Engineer: The target is a DUF7660 family protein from Betaproteobacteria, possibly a single domain of it: MIATKNKINSRDGLISLLKQMALDLRENPDEWENRNLEDFLEAMASWIEDMDGYYENLGISKEVGLEDFKWRILADVLLAARVYE

The starting nanobody, numbered sequentially, is: QVQLQESGGGLVQPGGSLRLSCAASGSVRRIILEGWYRQPPGKQREWVATIIFEVNEFYADSVKGRFAISRDNAKNTVYLQMNDLKPEDTAVYYCNAGSSRWFSWGQGTQVTVSS

Backbone model:
């Protein structure tokens, strides 16, 4: 389980979250539904497909700010992660 | 699904504080979000605060700086710390919890702010 109270609203916050997720997977694998990379990527795609409706149903779409999100940057991060050492 | 049990409501003076609790039981491993809503007398239920993925907190403008949502992961319990309470915060407070596929609601706890 991720035990951080960090607000994820910055580059450094996201870097920290990623490092903590990697550690959490190693230390608490049974708390992860999607433990391998294939399952994790499939879950990401499913969430991306559904997330607008989810945020709208909760009434927090404005606070999330998805309309300002730059999808290309996320795609670059994922593609880079495939090969970056 | 999950069952939610709220507690911590009551009568408090303006400027006072209360902490609401929402304990979850059942299929808790799939909870993605938890939140608090309130229904003031004679009004529609309105959103108060949400915590998503255990870490991302969102607040209604009317409560920012006064209320704090938090989670105790070991107890599967979500809290709403309410500080500097005002008469307009009087309402029945409901917690909810859910995932991409389901949501559950508590039965509500009364908060009354009156001098």

Analyst: Every structure and binding outcome here is computed rather than measured.

Engineer: What does I32->L do in the binder's CDR1?

Analyst: I32 has no assignable partner, since the starting complex has no reliable pose. Predicted binding is essentially unchanged. The pose stays uncertain, and the start remains the incumbent.

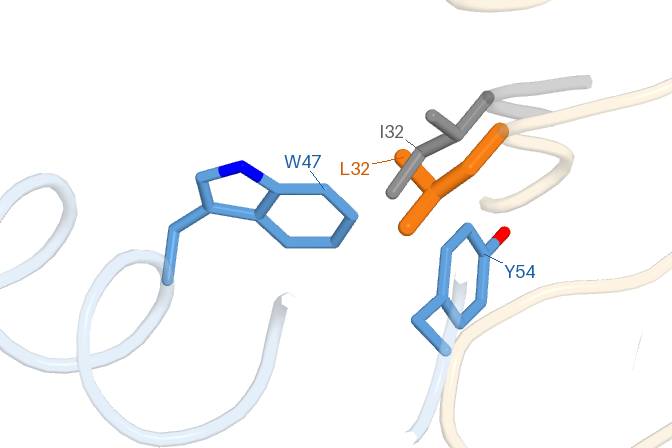
Binder edit I32->L near target W47 and Y54, with the old side chain gray, the new one orange and target residues blue. The close-ups each come from a single predicted structure, whose polar contacts are dashed; the text counts only contacts that most of the models share.

Engineer: And V55->M, in CDR2?

Analyst: V55's contacts are equally uncertain. The edit is computed to be neutral. A longer hydrophobic side chain does not settle the pose, so valine stays.

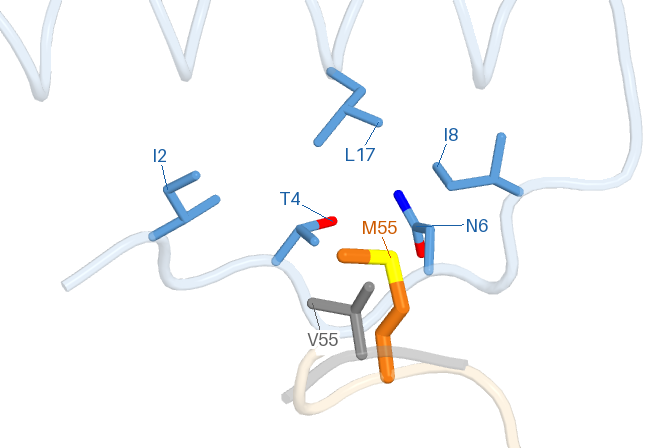
Binder edit V55->M with target I2, T4, N6, I8 and L17.

Engineer: What about reversing a CDR2 charge with E54->R?

Analyst: E54 cannot be placed reliably against the target. Predicted binding hardly moves, the complex remains undefined, and the edit is dropped.

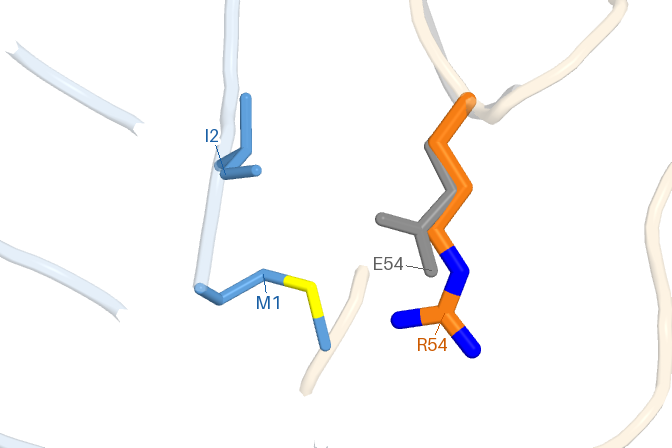
Binder edit E54->R with target M1 and I2.

Engineer: How does F58->L, also in CDR2, fare?

Analyst: F58 has no dependable contacts either. This mutant is predicted to bind more tightly and becomes the incumbent. A credible pose emerges, with binder L58 resting against target E63. Leucine may suit the nonpolar stem of that glutamate, though this does not explain why phenylalanine fares worse.

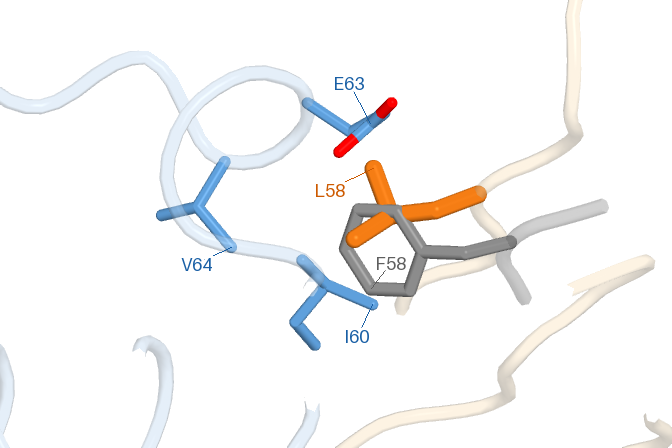
Binder edit F58->L with target I60, E63 and V64.

Engineer: What happens with F103->H in CDR3?

Analyst: F103 lies against the target's L58. Predicted binding is about the same. Histidine keeps the contact, suggesting that a more polar ring serves equally well, and the incumbent keeps F103.

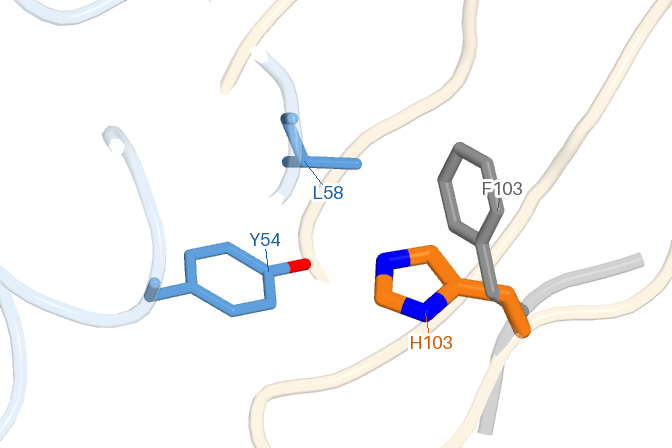
Binder edit F103->H with target Y54 and L58.

Engineer: And E54->L?

Analyst: Binder E54 only grazes target M1, I2 and T4. The edit is computed to make little difference. Leucine packs against target M1, and binder I32 gains target Y54, but these contacts bring no evident benefit. E54 stays.

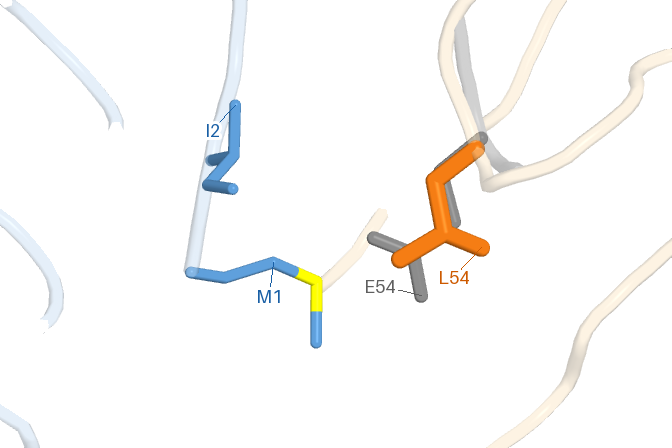
Binder edit E54->L with target M1 and I2.

Engineer: What about F53->Y and L58->G together in CDR2?

Analyst: Binder F53 sits against target W47, and binder L58 against target E63. Predicted binding is far weaker. The pose becomes unreliable, and both edits are discarded. The added hydroxyl could disrupt aromatic packing, or glycine could remove needed support; this mutant cannot separate the two.

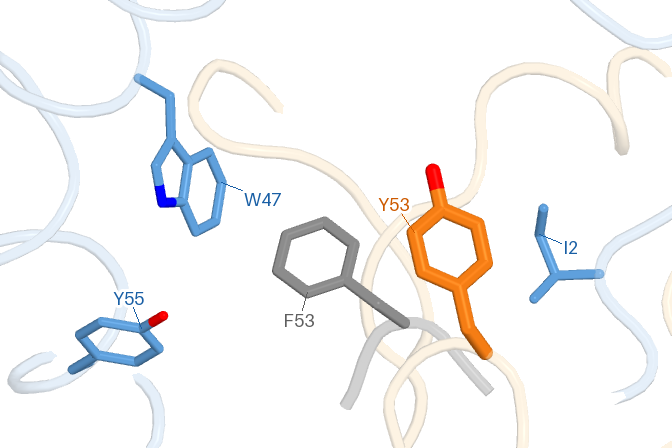
Binder edit F53->Y with target I2, W47 and Y55.

Engineer: Suppose E54->W is paired with L58->Y?

Analyst: Binder E54 skims the target's N-terminus, while binder L58 leans on target E63. The pair is computed to be neutral. Tryptophan meets target M1, and tyrosine spans target I60, E63 and V64. Larger rings seem to fit without a net advantage, so neither is kept.

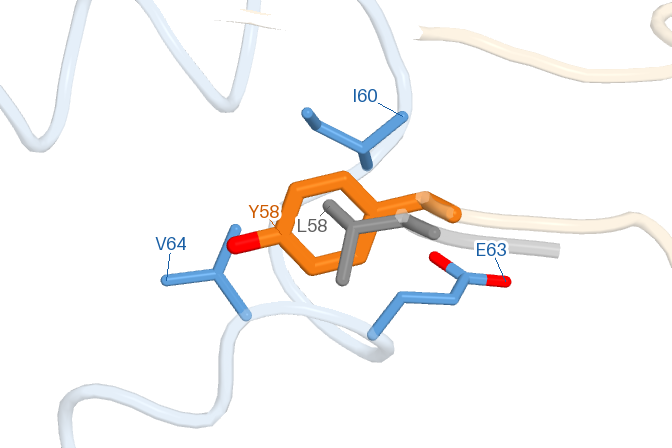
Binder edit L58->Y with target I60, E63 and V64.

Engineer: What does R30->L do in CDR1?

Analyst: R30 lightly touches target E33. Predicted binding stays level. Leucine makes no lasting contact, so the arginine probably contributes little in this incumbent, though it is retained.

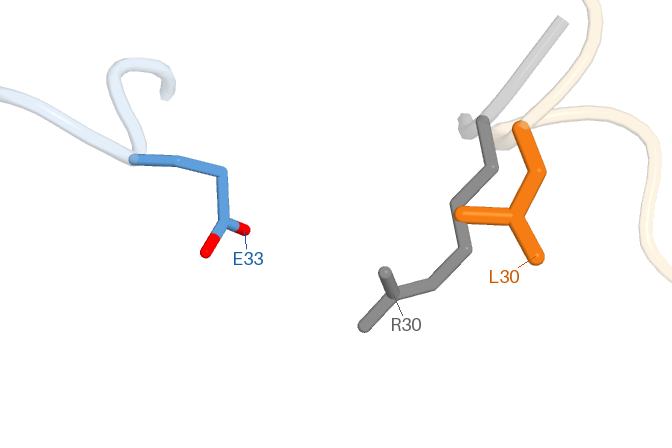
Binder edit R30->L with target E33.

Engineer: And L58->R on the binder?

Analyst: The leucine rests on target E63. The mutant is predicted to bind more weakly. It loses the defined pose despite offering a charge opposite to that glutamate, perhaps because nearby target I60 and V64 make the patch largely nonpolar. Leucine stays.

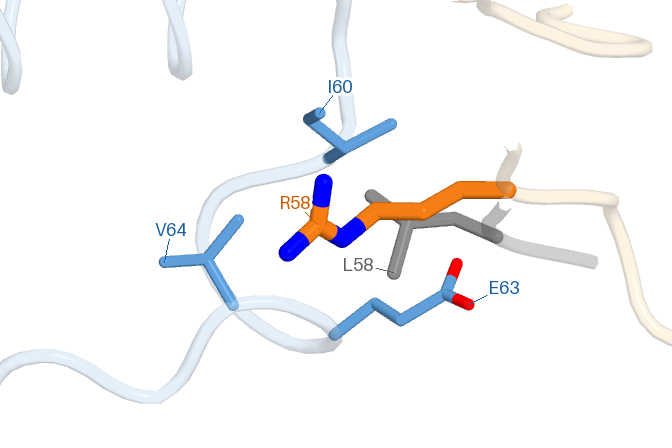
Binder edit L58->R with target I60, E63 and V64.

Engineer: How about L33->F in CDR1?

Analyst: L33 contacts target Y54 and L58. The edit is computed to be favorable and joins the incumbent. Phenylalanine keeps both partners, and its broad ring plausibly fits them better. Binder R30, I52 and L58 now pack against target E33, Y55 and I60, respectively, while binder F103 leaves target L58.

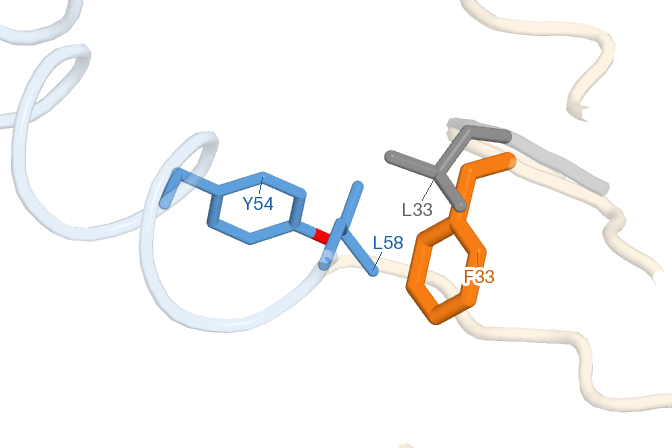
Binder edit L33->F with target Y54 and L58.

Engineer: What comes of N56->M in CDR2?

Analyst: N56 brushes target I8. Predicted binding is much as before. Methionine packs against I8, and binder S99 gains a backbone hydrogen bond to target Y54, yet neither seems to add much. The edit is left out.

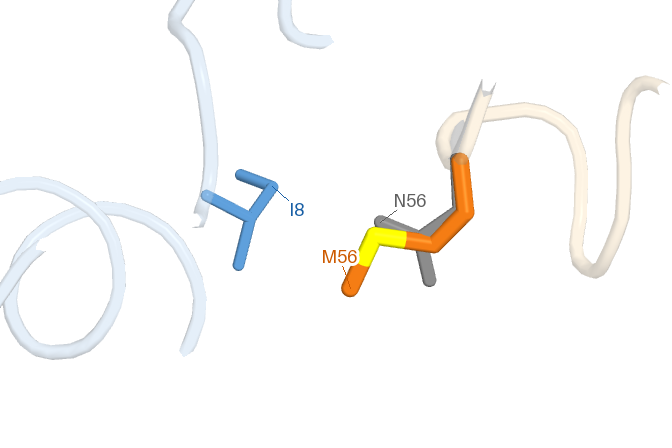
Binder edit N56->M with target I8.

Engineer: And V28->T in CDR1?

Analyst: V28 has no persistent target contact. The edit is computed to be neutral. Threonine likewise stays clear, which probably explains the tolerance, although binder R29 gains a hydrogen bond to the backbone of target D30. Valine remains.

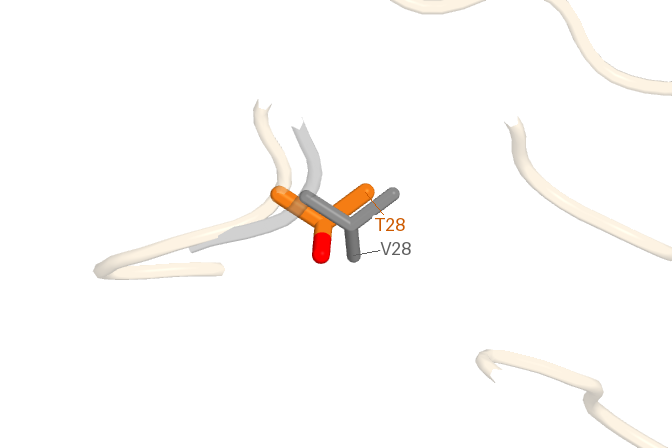
Binder edit V28->T, with no target residue close enough to draw.

Engineer: What about F33->M?

Analyst: Binder F33 lies against target Y54 and L58. Predicted binding is weaker, so phenylalanine stays. Methionine reaches the same residues. Binder R30 loses a hydrogen bond to target D30's backbone, while binder S99 and F103 pick up target Y54 and L58, respectively. With leucine and methionine both trailing phenylalanine, this position appears to prefer a ring.

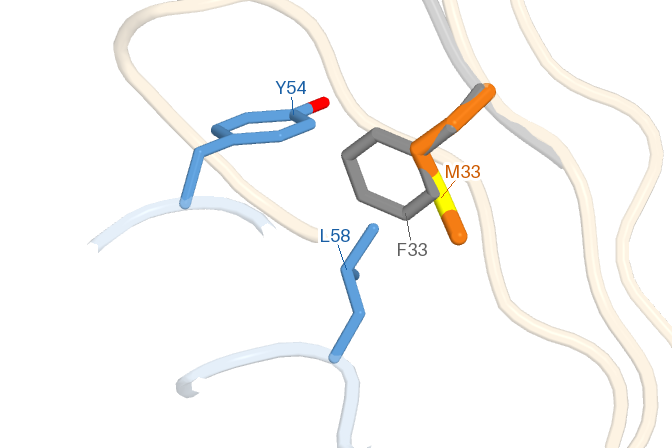
Binder edit F33->M with target Y54 and L58.

Engineer: How does S100->K in CDR3 fare?

Analyst: S100 makes no stable contact with the target. The mutant is predicted to bind more tightly and is the new incumbent. Lysine only grazes target Y54, but binder I32 gains target W47. Meanwhile, binder R30 loses target D30 and E33, and binder L58 loses its packing on target I60. Positive charge may suit this acidic target, but the contacts offer no clear explanation.

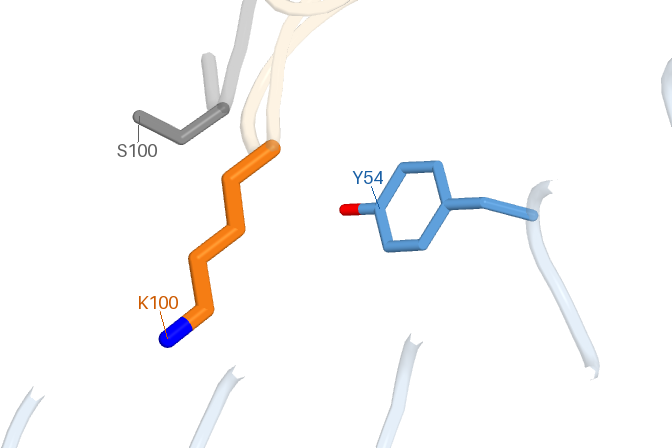
Binder edit S100->K with target Y54.

Engineer: And E34->M in CDR1?

Analyst: E34 has no steady partner on the target. The edit is computed to be strongly unfavorable and is rejected. Methionine finds no partner either, but binder I32 loses both target W47 and Y54. The glutamate may therefore help hold the loop in its binding shape.

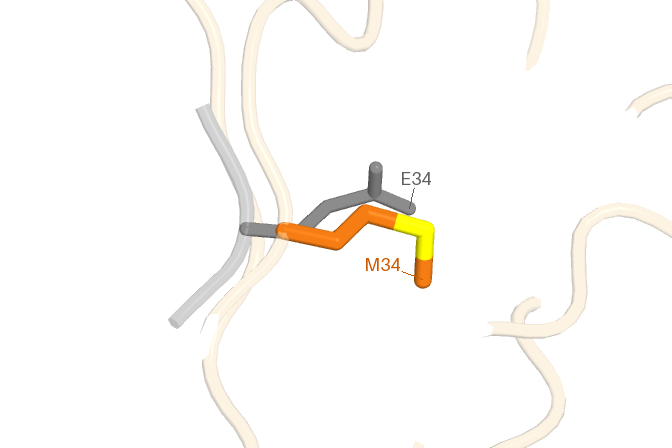
Binder edit E34->M, with no target residue close enough to draw.

Engineer: What does N56->D do?

Analyst: Binder N56 is in marginal contact with target I8. Predicted binding is stronger, and the incumbent takes the edit. Aspartate packs against I8, and binder V55 gains target I2. Methionine also reached I8 without a benefit, so a subtle repositioning of CDR2 is likelier than that contact alone.

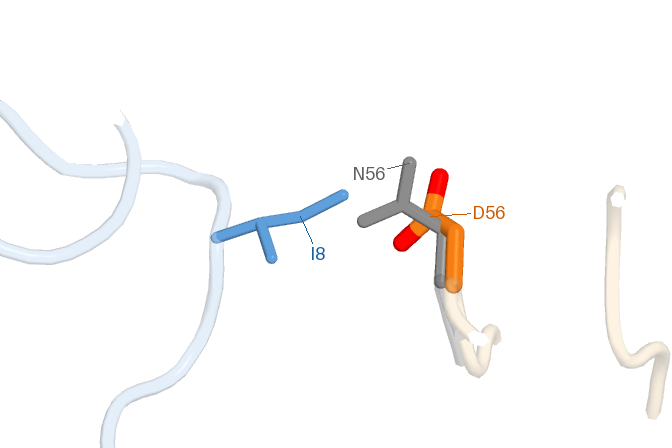
Binder edit N56->D with target I8.

Engineer: What about I32->F in CDR1 with G98->V in CDR3?

Analyst: I32 touches target W47 and Y54, whereas G98 has no regular contact. The pair is computed to be favorable, and both carry forward. F32 keeps both aromatic partners, and V98 adds packing on target Y54. Binder F33 extends to target W47, Y55 and I60, though binder L58 loses its packing on target V64. The hydrophobic center probably fills out, but neither edit can be credited alone.

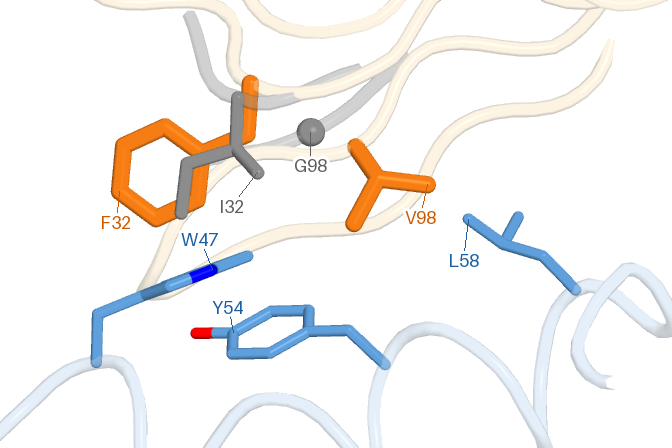
Binder edits I32->F and G98->V with target W47, Y54 and L58.

Engineer: And F53->Y combined with L58->Y?

Analyst: Binder F53 packs against target W47, and binder L58 lightly touches target I60, E63 and V64. The mutant is predicted to bind far more weakly, so the incumbent stands. Binder Y58 packs against those same residues, but Y53 loses steady contact. Binder R30 loses its hydrogen bond to target E31, binder F33 loses target I60, and binder V55 shifts from target I2 to I8. Both mutants containing F53->Y fare badly, while L58->Y was tolerated in an earlier pairing. That casts suspicion on the hydroxyl at 53, although no mutant isolates it.

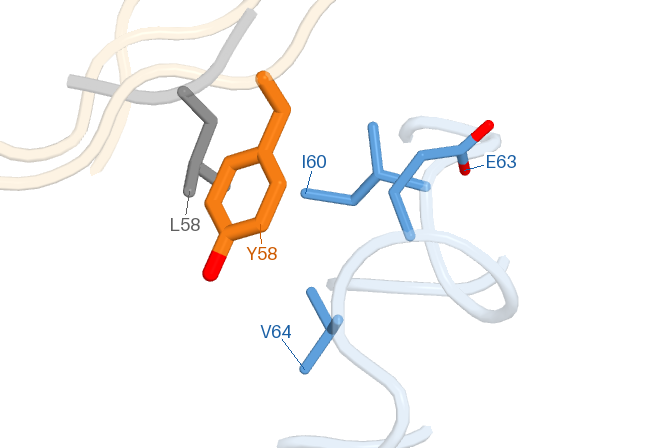
Binder edit L58->Y with target I60, E63 and V64.

Engineer: Which design is best overall?

Analyst: The incumbent carrying F58->L, L33->F, S100->K, N56->D, I32->F and G98->V has a confidently modelled interface and far stronger predicted binding than the start: QVQLQESGGGLVQPGGSLRLSCAASGSVRRIFFEGWYRQPPGKQREWVATIIFEVDELYADSVKGRFAISRDNAKNTVYLQMNDLKPEDTAVYYCNAVSKRWFSWGQGTQVTVSS

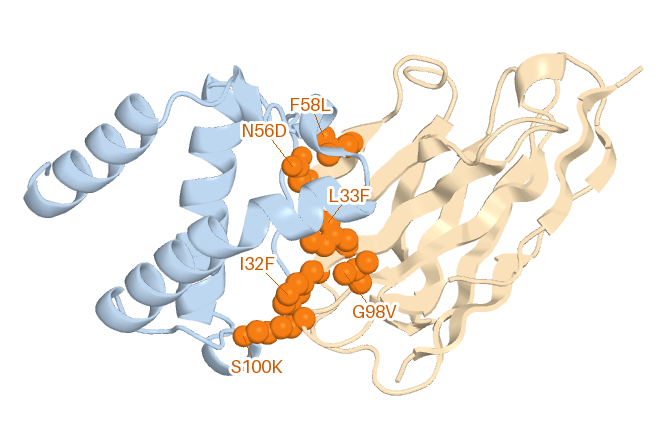
The whole final complex, with the target pale blue, the binder pale orange and side chains that differ from the start as orange spheres.

Engineer: So what does this target want from a binder?

Analyst: The predictions favor hydrophobic, largely aromatic coverage of target W47, Y54, Y55, L58 and I60. Binder F33 spans that patch, supported by F32 on target W47 and Y54, F53 on target W47, and V98 on target Y54.

Around this center, binder V55 and D56 meet target I2 and I8. Binder R30 forms a salt bridge with target E33 and a hydrogen bond to target E31's backbone, although its value is uncertain. In the framework, binder Y37 hydrogen-bonds to target L58's backbone, and binder W47 packs against target I60 and E63.

On the binder, the predictions also favor leucine at 58, lysine at 100 and glutamate at 34, despite their scant direct contact. They argue against methionine at 33 or 34, arginine at 58 and, tentatively, tyrosine at 53. Extra hydrophobic bulk at 54 or 56 adds contacts without improving predicted binding.